Biochemist: Our target is a bacterial ATP-binding protein, whose helices and strands mix greasy side chains with charged ones. How does a binder cover the former without stranding the latter away from water?

The target sequence is MGKFESLLNRMDALTEQRMGVTIHLNGLPVRAVEFHFLSEMGPVSGDGISYVIFTRSITPRRNDSVMVNGDTFIVTRILRCNGKPHIFIESE

The 66-residue starting minibinder is SKIKKEIKKFLKKYVKKFSKEEIKEYIEIIDEMSDEDALEAAKYYVGKLLPPKELKEFKKFLKENQ

Structure prediction before any mutation:
């Protein structure tokens, strides 16, 4: 692992530790960071709730079930965020 | 360095989602990087969090220092 990748892993760990939550994707616990409102025009603000998944080797698909704090959602859109899945969810 | 100073300026001024403590910790990690590596990391950790207008300015900064 190169020095640059090592430093990025530290930034990921800090981001996950400071901002991460555990959500369940089809019953599987994963670590994710909720994207907060950044602008009035961004996909995050216009598309509802979204998460970047920090747990490795996770491949979400549209219509996957997501549980957050006991509430159930469905994945409606998936993008990539620095090599990580960025999922958008909506109430069933 | 001037490159790192500008990256830190973007983090402090325009990334509203992070607490002051979170910004400080990111800055400490960036300070350990080379200028080239700091630019690459900033594309992900800073650029993704900037509002649209400020993201445009940030992209111009990155292009000017490639």
């Amino acid at each position: 692992m190169g020095k640059f990748e090592s430093l990025l892993n530290r930034m990921d760990a800090l981001t996950e530790q400071r901002m991460g939550v555990t959500i369940h994707l089809n019953g599987l616990p994963v670590r994710a960071v909720e994207f907060h409102f950044l602008s009035e025009m961004g996909p995050v603000s216009g598309d509802g709730i979204s998460y970047v998944i920090f747990t490795r080797s996770i491949t979400p698909r549209r219509n996957d079930s997501v549980m957050v704090n006991g509430d159930t959602f469905i994945v409606t859109r998936i993008l990539r965020c620095n090599g990580k899945p960025h999922i958008f969810i909506e109430s069933e | 360095s001037k490159i790192k100073k500008e990256i830190k300026k973007f983090l402090k001024k325009y990334v509203k989602k992070f607490s002051k403590e979170e910004i400080k910790e990111y800055i400490e990690i960036i300070d350990e990087m080379s200028d080239e590596d700091a630019l690459e990391a900033a594309k992900y950790y800073v650029g993704k969090l900037l509002p649209p207008k400020e993201l445009k300015e940030f992209k111009k900064f990155l292009k000017e220092n490639q």

Structural biologist: The structures and effects we discuss are all computed, with none measured by experiment. Each step mutates the parent sequence, meaning the best design so far. At the outset, the binder has no reliably predicted position on the target.

Biochemist: How would you characterise the impact of the binder mutation F18->R on the bound state?

Structural biologist: Its predicted stability is essentially unaltered. The charged arginine replacing this loop's aromatic ring finds no lasting partner on the target, so the parent sequence stays.

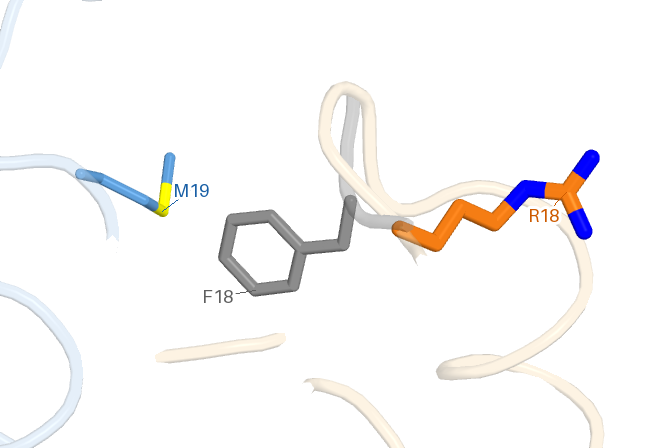
F18->R near target M19, with the old side chain in gray, the new one in orange and the target in blue. In every panel, a dashed line is a polar contact in that particular model; some don't hold up in repeat predictions, and the text doesn't count them.

Biochemist: Does Y26->Q/E32->Y/L49->N strengthen or weaken the complex?

Structural biologist: It is predicted to weaken it, and is dropped. Hydrophobic side chains in binder helices 2 and 3 turn polar, and an acid turns aromatic. With placement uncertain before and after, contacts cannot explain the decline.

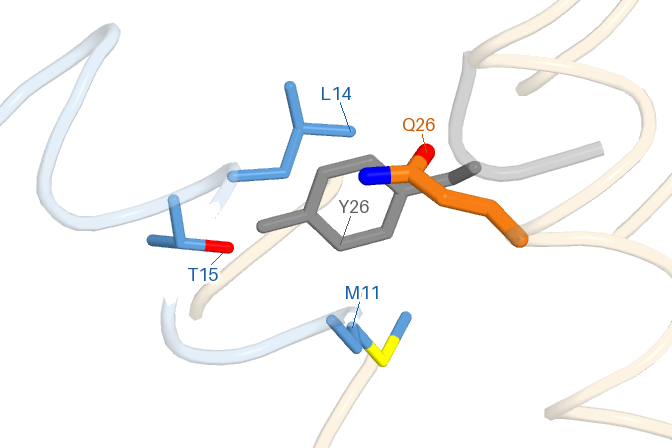
Y26->Q with target M11, L14 and T15.

Biochemist: Should I expect E32->R to boost binding?

Structural biologist: No, expect little change. Reversing this charge in helix 2 leaves the binder's position unresolved, so we keep the glutamate.

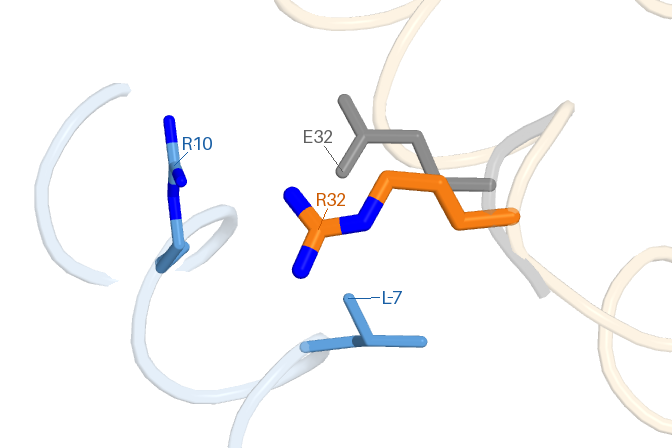
E32->R with target L7 and R10.

Biochemist: Does Y14->Q/D37->H/L62->I sacrifice binding strength?

Structural biologist: No, predicted strength is preserved. Helix 1 loses a ring, helix 3 loses an acid and helix 4 swaps one branched side chain for another, yet no convincing complex emerges. None is retained.

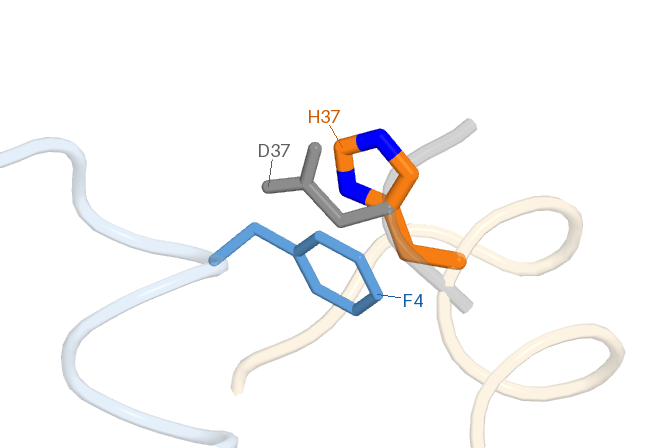
D37->H with target F4.

Biochemist: What is the expected binding outcome of Y26->G?

Structural biologist: Probably diminished binding, so the tyrosine stays. Glycine removes the side chain and tends to loosen helices. Either might matter, but neither model is trustworthy enough to show lost contacts.

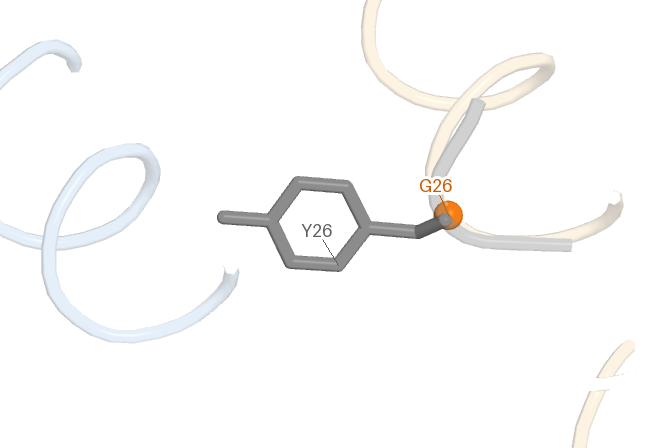
Y26->G, with the old binder laid onto the new pose and no target residue close enough to draw.

Biochemist: What does K48->F do to the bound state?

Structural biologist: It is predicted to stabilise it, and this becomes the parent sequence. The binder now has a defined position, with F48 in helix 3 nestled against target T15, V33, F35, V52 and F54. I infer that this largely nonpolar patch accepts a ring more readily than a lysine, whose charge is costly to bury.

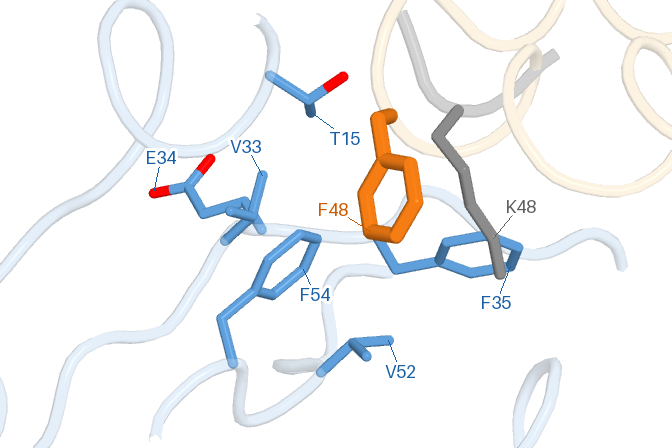
K48->F with target T15, V33, E34, F35, V52 and F54, the old binder laid onto the new pose.

Biochemist: Is the complex stronger or weaker with E25->S/E32->D/Y44->E?

Structural biologist: Much weaker in the prediction, so we discard it. In the parent sequence, E25 lies against target L14, and Y44 against target C81 and N82. Binder E32 touches target L7, forms a salt bridge with R10 and hydrogen-bonds through its backbone to K3. With all three side chains smaller, the defined position is lost, though no single mutation can be blamed.

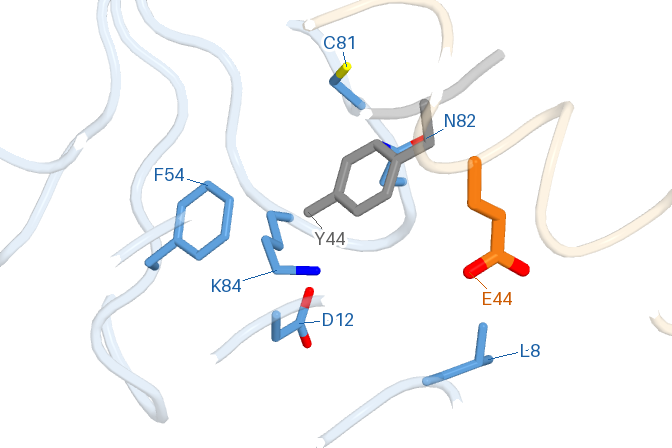
Y44->E with target L8, D12, F54, C81, N82 and K84.

Biochemist: Should I expect a boost from F18->H/Y26->F/E32->Y?

Structural biologist: No, expect a steep decline, and the parent sequence stands. Binder F18 rests against target R18 and M19, while Y26 covers target M11 and L14 and hydrogen-bonds to T15. Phenylalanine lacks the tyrosine hydroxyl, and Y32 cannot form the salt bridge to target R10. Those losses may contribute, but the mutant's placement is too uncertain to tell.

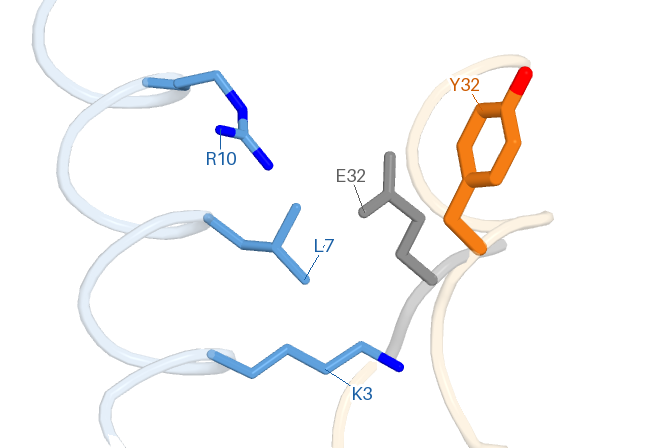
E32->Y with target K3, L7 and R10.

Biochemist: Does D37->Y/F48->P/L50->F cost binding strength?

Structural biologist: Yes, the model loses strength, and the set is rejected. Y37 still meets target F4, but P48 retains only F35 from the nonpolar patch. The backbone hydrogen bonds from binder positions 47 and 50 to target H36 disappear, as does the bond from binder Y45 to target L8. Proline may distort helix 3, although this step does not isolate it.

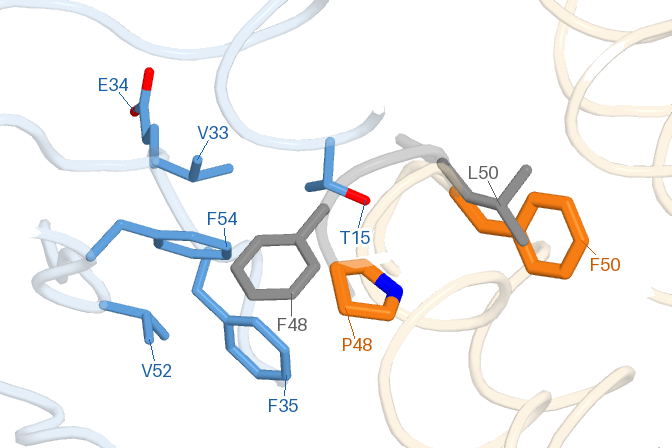
F48->P and L50->F with target T15, V33, E34, F35, V52 and F54.

Biochemist: What binding outcome is expected for F18->D/E32->Y/P52->F?

Structural biologist: Probably unchanged binding, so nothing carries forward. D18 lets go of target R18 and M19, and Y32 gives up the bridge to target R10 while keeping K3 and L7. Meanwhile F52 in helix 4 reaches target H36 and L38, and binder E25 pairs with target R18. Gains may offset losses.

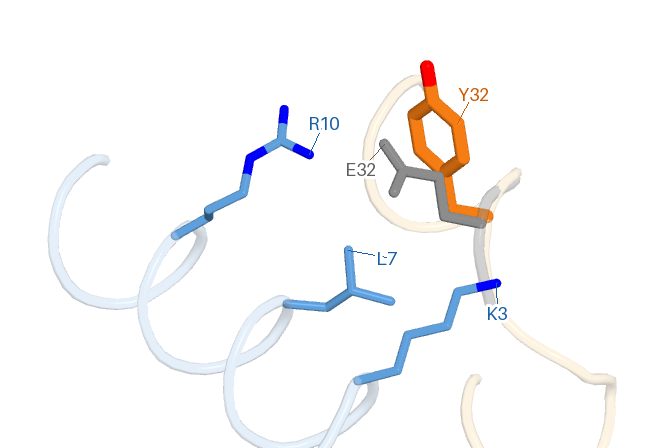
E32->Y with target K3, L7 and R10.

Biochemist: How would you characterise the bound state after F18->Y?

Structural biologist: About as stable as before, by prediction, and F18 stays. The tyrosine keeps target M19 but leaves R18, which pairs with binder E25. Binder F48 and L49 also reach target M19, while Y26 loses its bond to the target T15 backbone. Contacts shuffle without evident benefit.

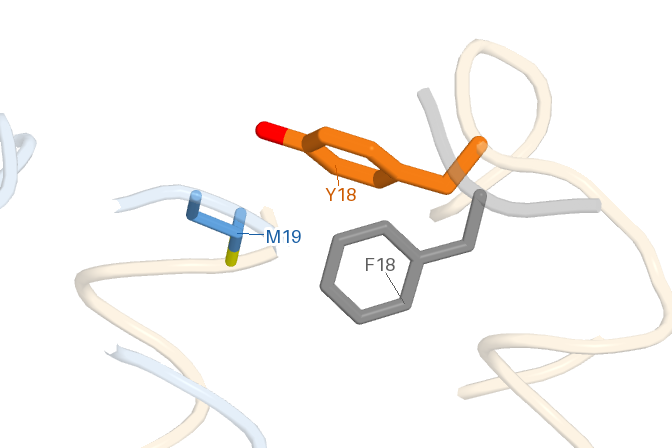
F18->Y with target M19, the old binder laid onto the new pose.

Biochemist: Does E22->P/P52->I/K59->F strengthen or weaken the complex?

Structural biologist: It strengthens the modelled complex, and all three enter the parent sequence. In the loop, P22 keeps E22's contact with target R18, and binder E25 takes over the salt bridge. In helix 4, I52 brushes target H36, F37, L38 and G48, where proline had no lasting contact, and F59 grazes target L38, whereas lysine lay against M41. A stiffer loop or a greasier helix face could help, but I cannot divide the credit.

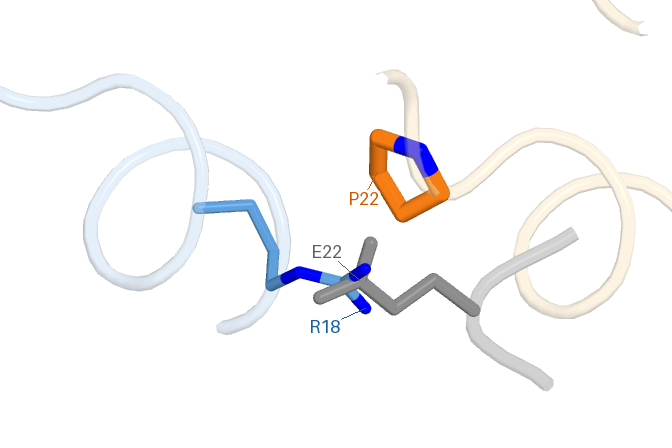
E22->P with target R18.

Biochemist: Is F48->G likely to boost binding?

Structural biologist: No, expect about the same, so F48 remains. Glycine only skims target E34, F35 and F37, and the backbone bonds to target H36 vanish. However, binder L55 and F58 now meet target F37, and L55 reaches P43. Helix 4 may compensate, so the earlier gain could owe as much to removing lysine as to adding a ring.

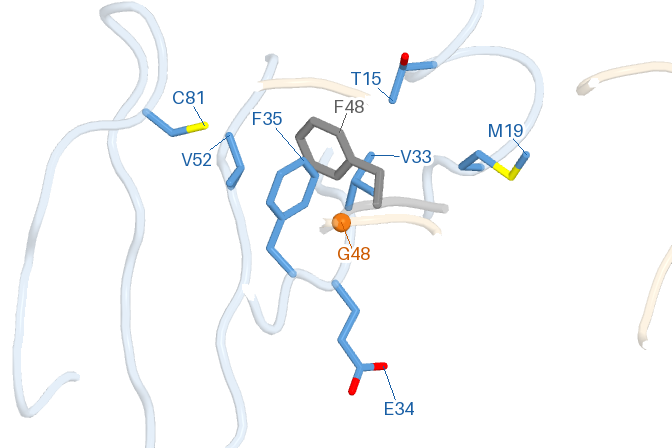
F48->G with target T15, M19, V33, E34, F35, V52 and C81.

Biochemist: Is binding strength sacrificed by K20->E?

Structural biologist: No, computed strength holds. Neither side chain engages the target consistently from this loop, which may be why the charge matters little. We keep the lysine.

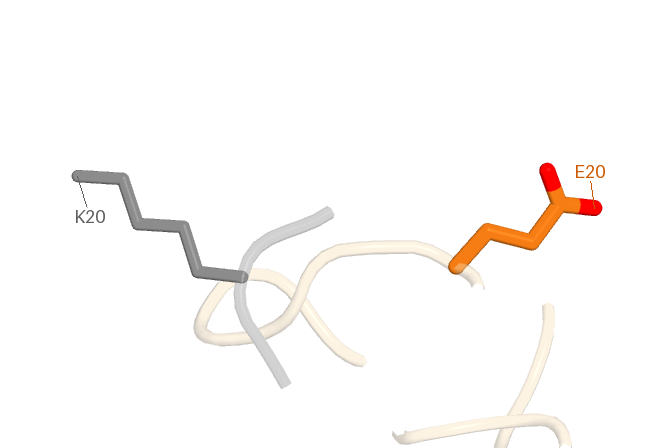
K20->E, with the old binder laid onto the new pose and no target residue near enough to draw.

Biochemist: What is the expected outcome of Y26->L?

Structural biologist: Probably poorer binding, so Y26 stays. Tyrosine covers target M11 and L14 and hydrogen-bonds to T15, whereas leucine just grazes M11. Binder Y45 also slips away from target D12. The position seems to need both reach and a polar tip, consistent with the declines whenever tyrosine is replaced.

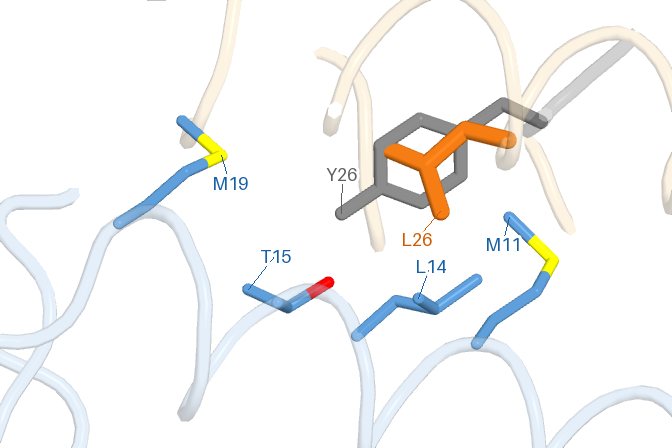
Y26->L with target M11, L14, T15 and M19.

Biochemist: What impact does E32->M have on the bound state?

Structural biologist: Hardly any is predicted, and the parent sequence is unchanged. Methionine loses the salt bridge to target R10 but still lies against L7, and its backbone bonds to K3. The bridge appears dispensable, perhaps because exposed charges are already well served by water.

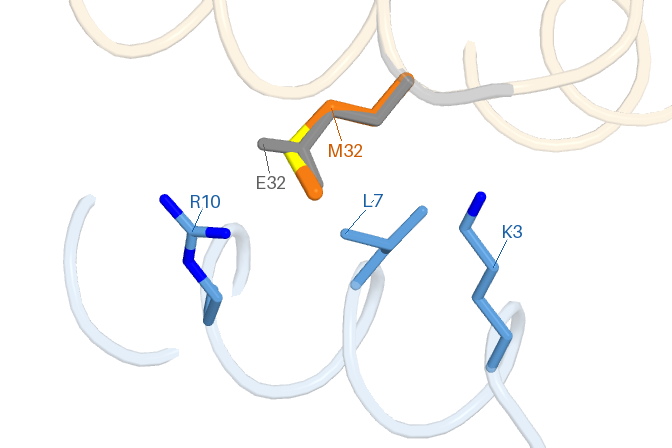
E32->M with target K3, L7 and R10.

Biochemist: Does Y44->D make the complex stronger or weaker?

Structural biologist: Far stronger, according to the prediction, and it joins the parent sequence. The tyrosine in helix 3 leans on target L8 and N82, while aspartate only brushes F35 and C81. Binder F48 now reaches target C81, P22 reaches target L14, and G47 gains a bond to target H36, though Y45 loses its bond to target L8. A smaller residue may let the binder seat better. The earlier set containing Y44->E fares badly, but it also alters helix 2, so the role of charge is unsettled.

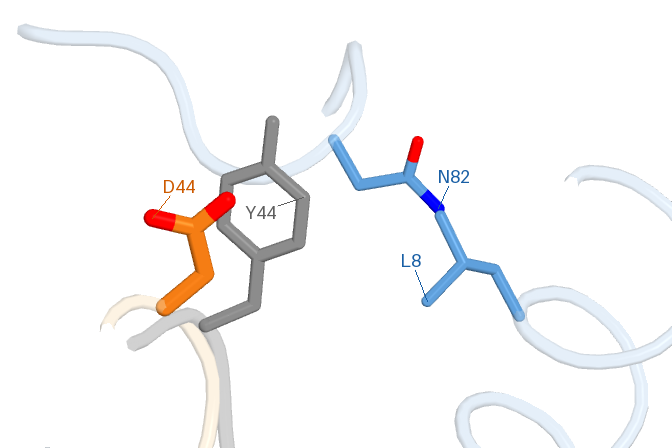
Y44->D with target L8 and N82.

Biochemist: Should I expect L50->F to boost binding?

Structural biologist: Yes, a boost is likely, and we carry it forward. This loop position bonds through its backbone to target H36 with either side chain, and binder I52 actually loses touch with that histidine. The contacts do not explain the gain. The same mutation appears in the rejected set with F48->P, which shows how companions can hide a benefit.

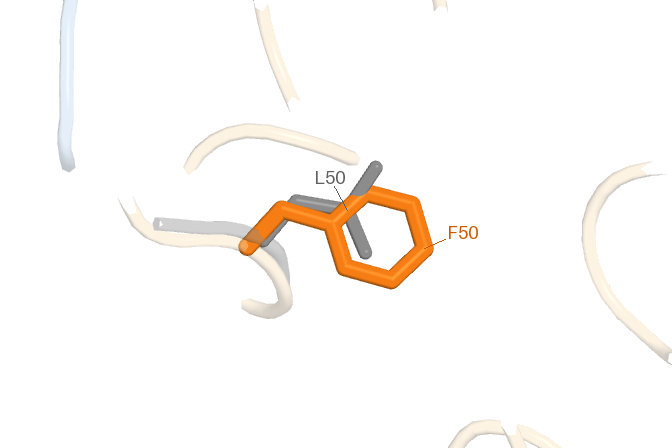
L50->F, with no target residue close enough to draw.

Biochemist: Does E32->F/D44->W/L49->V sacrifice binding strength?

Structural biologist: Yes, predicted strength falls, and none is kept. F32 retains target L7 but loses the links to K3 and R10, while V49, like leucine, only grazes target M19. W44 spreads over target F35, V52, C81 and N82, yet binder F48 loses target C81 and I52 loses target G48. Bulk at 44 may displace its neighbours, though the other mutations could contribute.

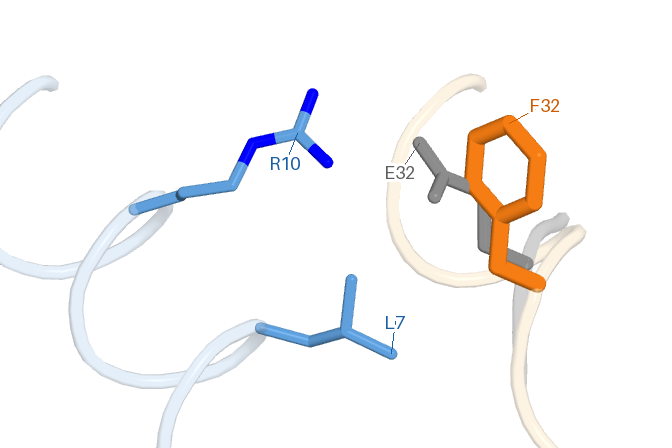
E32->F with target L7 and R10.

Biochemist: Which design comes out best overall?

Structural biologist: The one carrying E22->P/Y44->D/K48->F/L50->F/P52->I/K59->F. It is predicted to bind far better than the start, with a confidently modelled interface.

Its sequence is SKIKKEIKKFLKKYVKKFSKEPIKEYIEIIDEMSDEDALEAAKDYVGFLFPIKELKEFFKFLKENQ

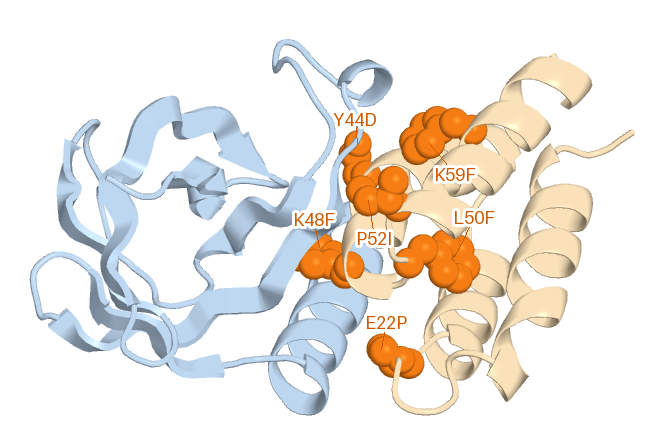
The final complex, with the target in pale blue, the binder in pale orange and side chains that differ from the start as orange spheres.

Biochemist: So what does this target want from a binder?

Structural biologist: The predictions favor nonpolar coverage with well-placed hydrogen bonds. Against the target's helical face, they favor tyrosine at binder 26, covering M11 and L14 and bonding to T15. Binder I29 and M33 cover target L7, while Y45 spans target L8 and M11 and bonds to D12 and N82, though these positions are never varied. Binder E25 and E32 pair with target R18 and R10, but the charge at 32 looks optional.

At the target's strands, they favor phenylalanine over lysine at binder 48, facing V33, F35, V52, F54 and C81, although glycine does about as well with rearranged contacts. They also favor a small aspartate at 44, phenylalanine at 50, and backbone bonds from 47 and 50 to target H36. Binder I52, L55 and F59 extend the nonpolar coverage to target L38 and M41, with I52, F59 and P22 supported only as a group.

The models argue against replacing Y26 or restoring lysine at 48 and, less firmly, against proline at 48 or a bulky ring at 44, where touching more of the target does not bring better predicted binding.